# Substitutions in a minibinder against phage tail protein X

Target, phage tail protein X from Alphaproteobacteria (possibly a single domain): MDSVRAIEGDTLDALIWRARGLGPVDLPAVLAANPGLAALGPVLPKGTPVRLPDTPTPAAKVRDTLNLWD

Starting binder, 92 residues: SGAARRYARELIEIAENSEIYSEEFIERMEEAFRKLIEAISSYPRIARILAKNAEGFIELARRNSGRRISSGIVIWLPVFLKEIVEAVERAQ

Folding the sequences together gives this model.
Amino acid sequence: MDSVRAIEGDTLDALIWRARGLGPVDLPAVLAANPGLAALGPVLPKGTPVRLPDTPTPAAKVRDTLNLWD
Amino acid sequence: SGAARRYARELIEIAENSEIYSEEFIERMEEAFRKLIEAISSYPRIARILAKNAEGFIELARRNSGRRISSGIVIWLPVFLKEIVEAVERAQ
């Protein structure tokens, strides 16, 4: 899996949509594949490398991530 | 600590119950971020990471005032806040 670099002003959802047509369901898997990425901010610094998974995230894992505090 | 978890939950709930980057939303998020930053002020390195990201979030929200809150932001926020709270708990 190759990485894709953020352009100026990218949020993670914009980057994954532009690079691979990935949607919100895929965001938890992308965050998990890139430790520390969330701490870089809601807007990624230009040039940030982001590894993209090949396999879509199952809906159950997305719900688990969204319920981290329950 | 329990205060950090409570304030992090408040941030998540505000974001989950909001549809657009309204002035009210921005004010509520700023205040909730301030409470969390204060609650973890004993951990200055962690508090700095939180403050930087809170500032970036508020700038994003102001730039997009009146627009729909993206799913990417709604998903990013709980992941980021979990990392912050877990870092605080490890440091205790």

The starting design met the target in three places. Binder helix 4 lay across a mostly nonpolar patch formed by target P24, L27, P28 and L31. Helices 3 and 4 met the stretch from target A38 to V43, where a helix runs into a loop. Helices 1 and 4 gathered around target W69, in a C-terminal tail that also offered target L66, L68 and D70. Below, target residues are marked as such, and all others belong to the binder.

Nothing was measured at the bench, and every structure and outcome described here was computed.

## Helix 1 and the target's tail

Mutant E16R was predicted to behave as a better binder than the starting design. E16, on helix 1, had made no stable contact with the target. The arginine formed a salt bridge with target D70 and a hydrogen bond to the backbone of target L66. A long, positive side chain probably suited the acidic end of the tail better than a negative one. Elsewhere, L81 came to rest against target W69, while I75 lost contact with target L66. E16R was carried forward.

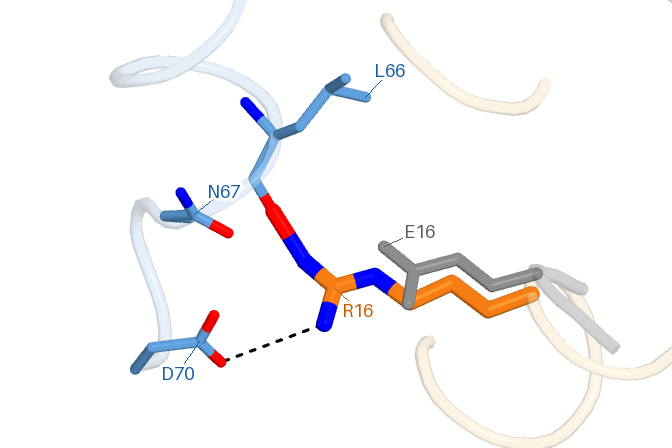
E16R beside target L66, N67 and D70, with the old side chain in gray, the new one in orange and target residues in blue. Dashes in these pictures mark polar contacts in a single prediction; the discussion ignores those that don't recur across predictions.

## Helix 3 and the loop around target P42

With N53G in place, the binder was predicted to outperform the best design so far by a wide margin. N53, on helix 3, had hydrogen-bonded to the backbone of target A39 and G41, whereas glycine only grazed target G41 and P42. On helix 4, P78 gained contact with target L68 and V79 with target A38, while K82 left target W69. Removing the side chain may have let the binder settle in a way that was worth more than the lost hydrogen bonds. N53G was kept alongside E16R.

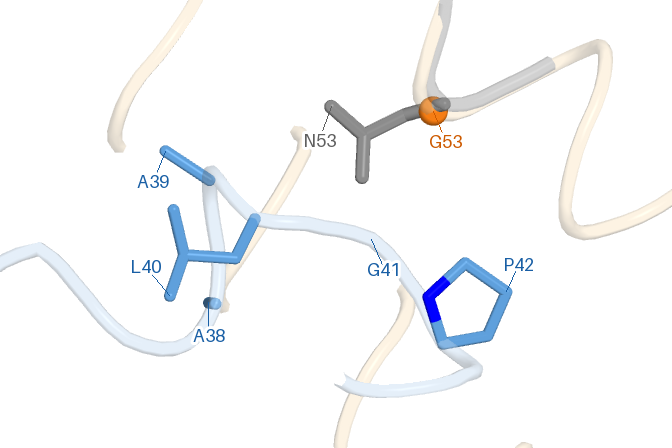
N53G beside the target stretch from A38 to P42.

The modelled interface for G56L was far worse than that of the best design so far. G56, one turn along helix 3, had only brushed target P42. Leucine pressed against that proline, and W76 gained a hydrogen bond to the backbone of target G41. These added contacts did not account for the loss, though the gap beside the loop may have been too narrow to take a leucine comfortably. G56 stayed.

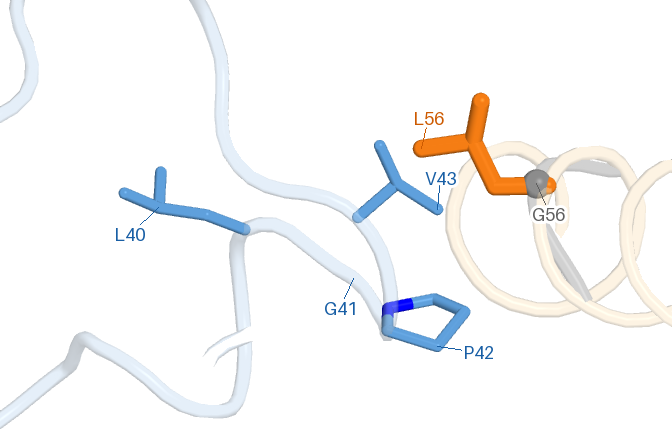
G56L beside target L40, G41, P42 and V43.

## Helices 1 and 4 around target W69

For mutant L81Y, predicted affinity fell sharply. L81, on helix 4, had rested against target W69, and with tyrosine there the binder could not be placed reliably on the target. A larger, more rigid ring with a polar hydroxyl may not have fitted the space beside the indole. The substitution was dropped.

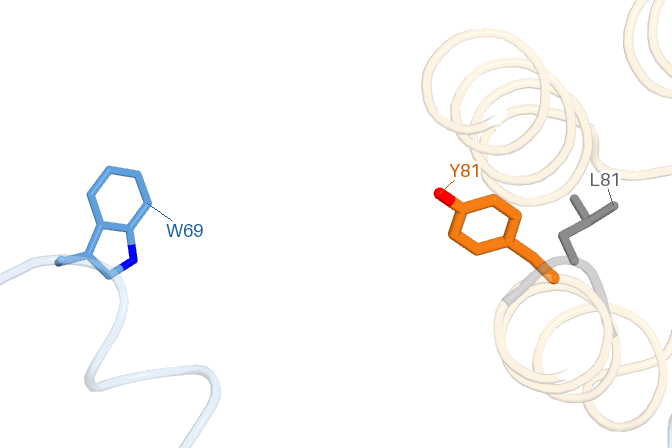
L81Y with target W69.

The double mutant A8L/L81K was predicted to be a much poorer binder than the best design so far. A8 on helix 1 and L81 on helix 4 had both touched target W69, and the mutant gave no dependable bound arrangement. Leucine could have crowded the tryptophan, and lysine could have brought a charge into its nonpolar surroundings, but the two effects were not separated. Neither substitution was kept.

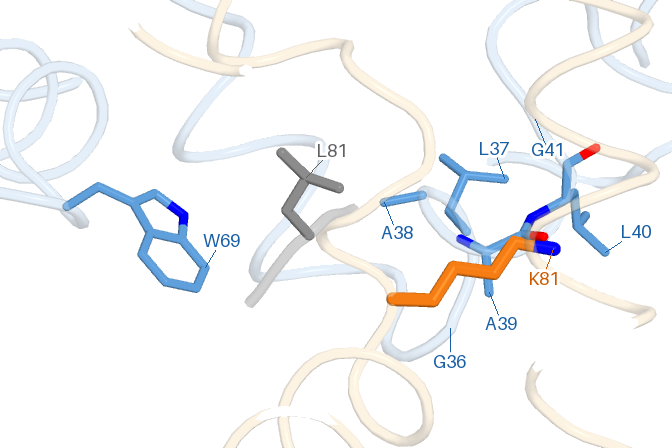
L81K, with the mutant laid onto the earlier design's pose, shown with target G36 to G41 and W69.

With R16L and W76Y in place, the binder was expected to fall far short of the best design so far. R16 had held target L66 and D70. W76, on helix 4, had covered target A38, G41 and P42 while hydrogen-bonding to the backbone of target A38. The mutant's position on the target was too uncertain to read new contacts. Leucine cannot make arginine's polar interactions, and tyrosine has a smaller ring with a differently placed donor, so either could have contributed. Both were discarded.

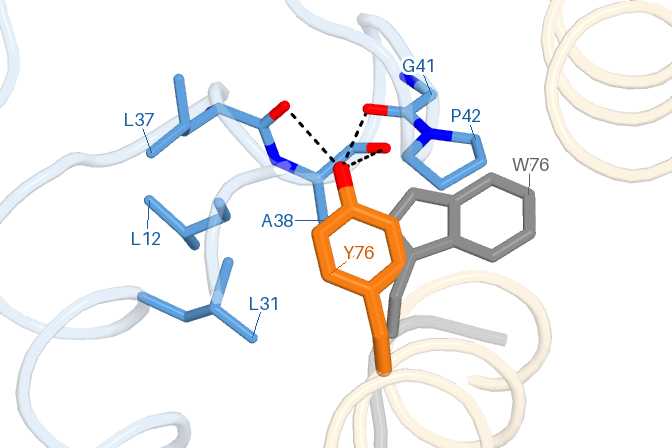
W76Y with target L31, A38, G41 and P42.

## A binder loop outside the site

The computed interface for S42G was about as good as that of the best design so far. This binder loop position made no lasting contact with the target as either serine or glycine, which fitted the lack of effect. Serine was retained.

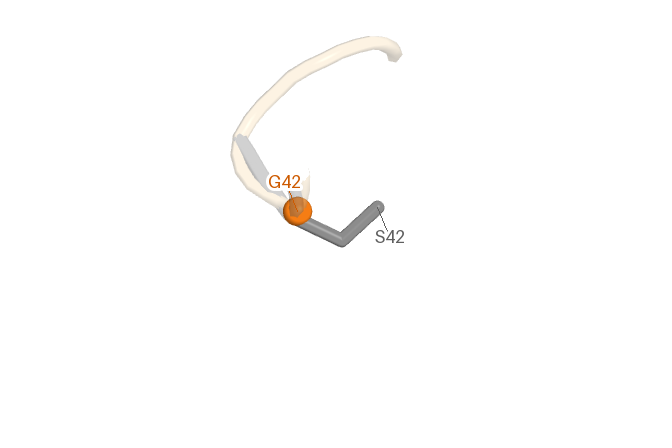
S42G, with no target residue close enough to be drawn.

## Along helices 1 and 4

For mutant A8E/E83M, predicted affinity dropped steeply. A8 had sat against target W69, but glutamate found no stable partner there. On helix 4, E83 had hydrogen-bonded to the backbone of target A39, and methionine kept only a nonpolar contact with that residue. R5 and R9 also lost target W69, and R16 lost its hydrogen bond to target L66. A charge beside the indole may have loosened the whole tail, although the change at position 83 could also have mattered. Neither was carried forward.

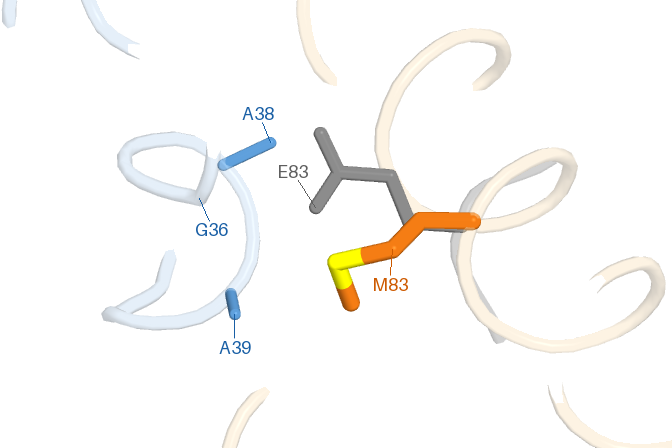
E83M beside target G36, A38 and A39.

Mutant V79E behaved in the prediction as a weaker binder than the best design so far. V79, on helix 4, had nestled against target L31 and A38. Glutamate still touched target L31, but exchanged target A38 for contact and a hydrogen bond with target T65. Along the tail, R5 lost target W69, P78 lost target L68, and R16 lost its bond to target L66. The new hydrogen bond apparently did not repay the cost of a carboxylate on a nonpolar patch, and V79 stayed.

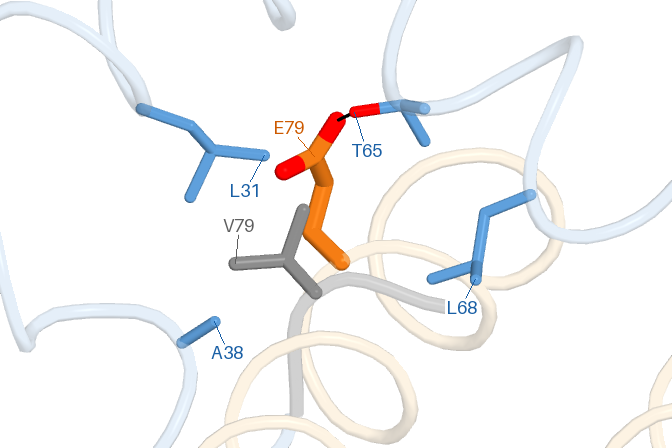
V79E among target L31, A38, T65 and L68.

With R5K and G72S in place, the binder was predicted to do far worse than the best design so far. On helix 1, lysine lay against target W69 as arginine had. G72, near the start of helix 4, had only skimmed target D13 and L27, whereas serine touched target D13 and hydrogen-bonded to it. K82 also regained target W69. The contacts offered no clear cause. Even a small side chain at position 72 might have disturbed the helix's seating, but R5K could not be ruled out. Both were dropped.

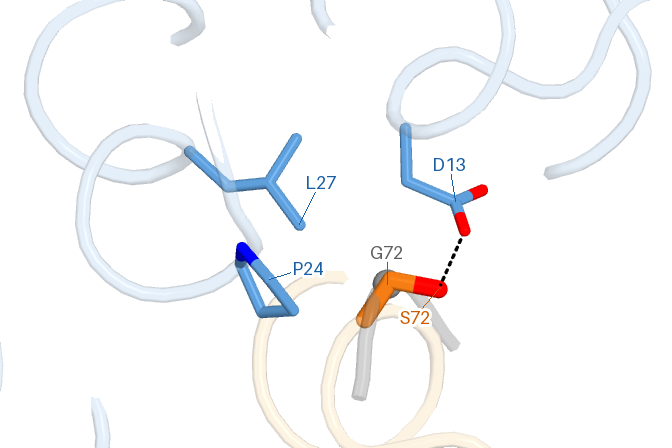
G72S beside target D13, P24 and L27.

## Helices 3 and 4 near target T11, P24 and P42

The predicted interface for I73Y was much poorer than that of the best design so far. I73, on helix 4, had made only glancing contact with target P42, while tyrosine leaned on both target T11 and P42. As with G56L, more contact came with a worse result, which suggested little room for bulk near this proline. I73 was retained.

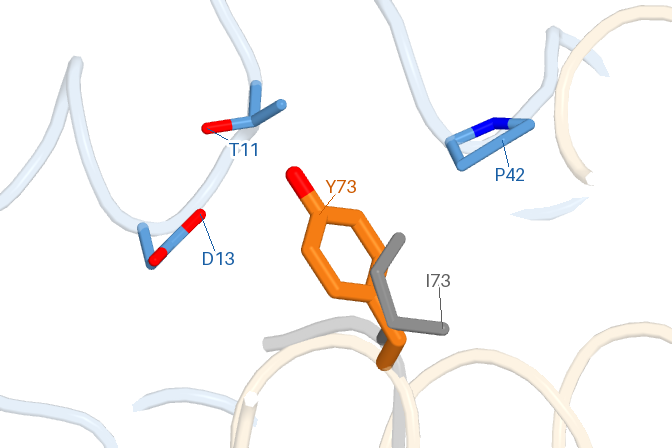
I73Y beside target T11, D13 and P42.

For mutant L60F, computed affinity was also sharply down. L60, on helix 3, had lightly touched target T11 and V43. Phenylalanine sat firmly against both, and I73 closed onto target P42. The extra packing did not explain the decline, unless the ring wedged the helices out of a better position. The substitution was not kept.

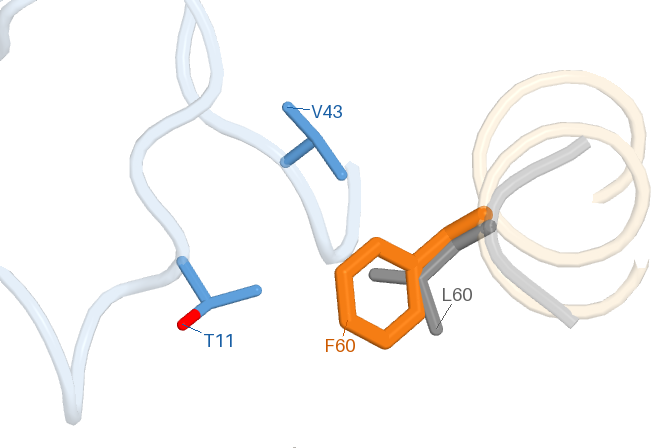
L60F beside target T11 and V43.

Mutant S71N was predicted to bind about as well as the best design so far. At the start of helix 4, serine and asparagine both rested on target P24, so the position seemed to accept either small polar side chain. S71 stayed.

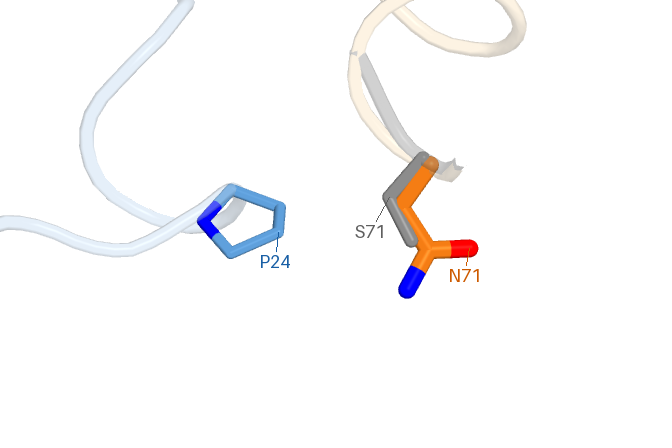
S71N beside target P24.

With F57I in place, the binder was expected to underperform the best design so far. Both side chains, on helix 3, only just reached target P42. Elsewhere, L60 gained target T11 and K82 gained target W69, while P78 lost target L68. Replacing an aromatic ring with a beta-branched side chain may have altered the binder's own packing and shifted the interface indirectly. F57 was retained.

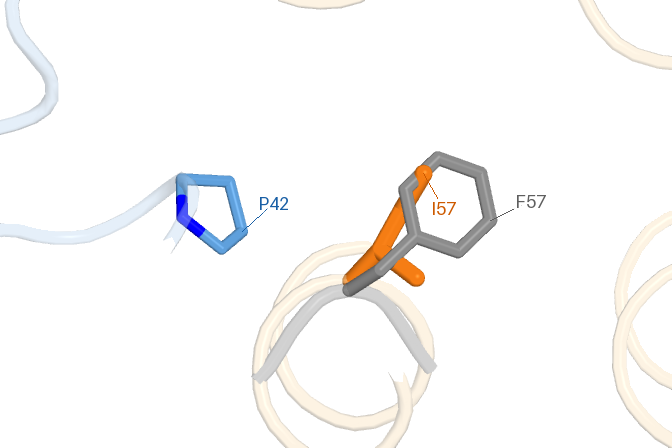
F57I beside target P42.

## The target's tail and the start of helix 4

The modelled interface for I12V/P78E was better than that of the best design so far. On helix 1, the smaller valine kept isoleucine's contact with target W69. On helix 4, P78 had touched target L68 and made a backbone hydrogen bond to target W69. Glutamate preserved that bond and lay against target W69 instead of L68. L60 gained target P42 and I73 gained target T11, while R5 and V85 lost target W69 and V79 lost target A38. Removing a proline may have relaxed helix 4, and valine may have given the indole more room, but neither substitution was tried alone. Both were carried forward.

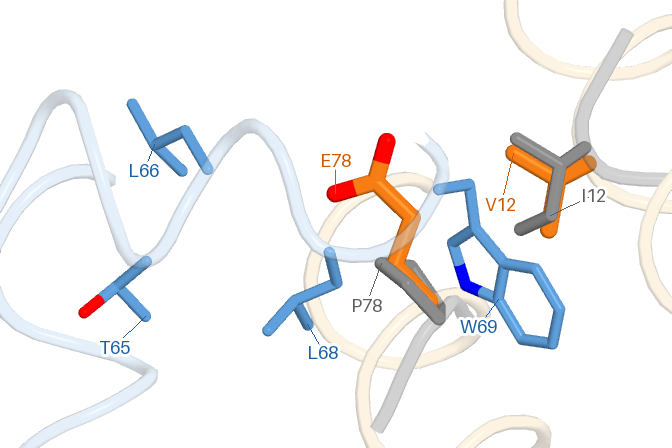
P78E and I12V beside target T65, L66, L68 and W69.

For mutant R16M/G72N, predicted affinity fell far below that of the new best design. R16 had hydrogen-bonded to the backbone of target L66, and G72 had been in faint contact with target D13, P24 and L27. No trustworthy complex emerged for the mutant. Methionine's side chain could not donate that hydrogen bond, and asparagine may have crowded the start of helix 4, so the cause remained open. Neither was kept.

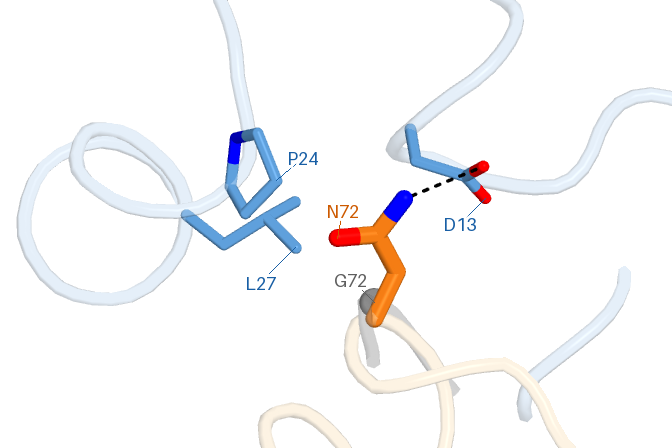
G72N with target D13, P24 and L27.

## The whole interface

The best design overall carried I12V, E16R, N53G and P78E. It was predicted to bind far better than the starting design, and its interface was modelled with confidence.

Final binder: SGAARRYARELVEIARNSEIYSEEFIERMEEAFRKLIEAISSYPRIARILAKGAEGFIELARRNSGRRISSGIVIWLEVFLKEIVEAVERAQ

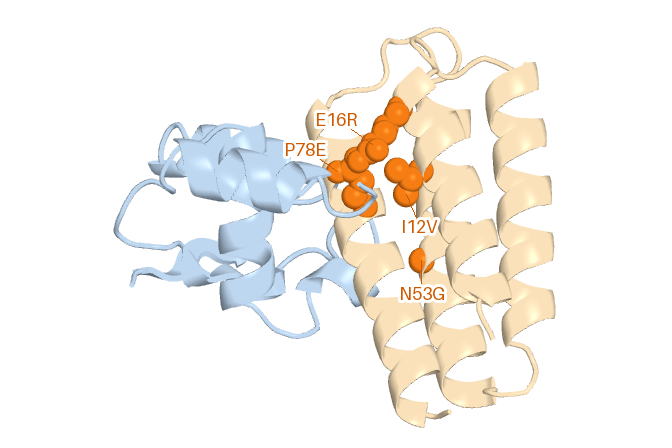
The final complex, with the target in pale blue, the binder in pale orange and the side chains that differ from the start as orange spheres.

The predictions favored a binder that enclosed target W69 with modest nonpolar side chains at A8, V12 and L81, supported by R9 and E78, with K82 against target L68. Arginine was preferred to glutamate at position 16, where it reached the backbone of target L66, although its salt bridge with target D70 was absent from the final model. Every mutant that added bulk or charge at position 8 or 81 fared much worse, though only L81Y was tried alone.

Helix 4 carried most of the remaining interface through hydrophobic side chains. I75 lay on target P24, L27, P28 and L66, V79 on target L31, and the aromatic W76 and F80 around target A38. Valine was favored over glutamate at position 79, while I75 and F80 were never varied. Nearby, S70 supplied a hydrogen bond to target D13.

Facing the loop around target P42, the predictions favored glycine at positions 53 and 56, phenylalanine over isoleucine at 57, and aliphatic rather than aromatic side chains at 60 and 73. Glycine also looked safest at position 72, on the evidence of double mutants only. The main things to avoid were charge on the nonpolar patch and extra bulk against this loop, even where a larger side chain offered new contacts.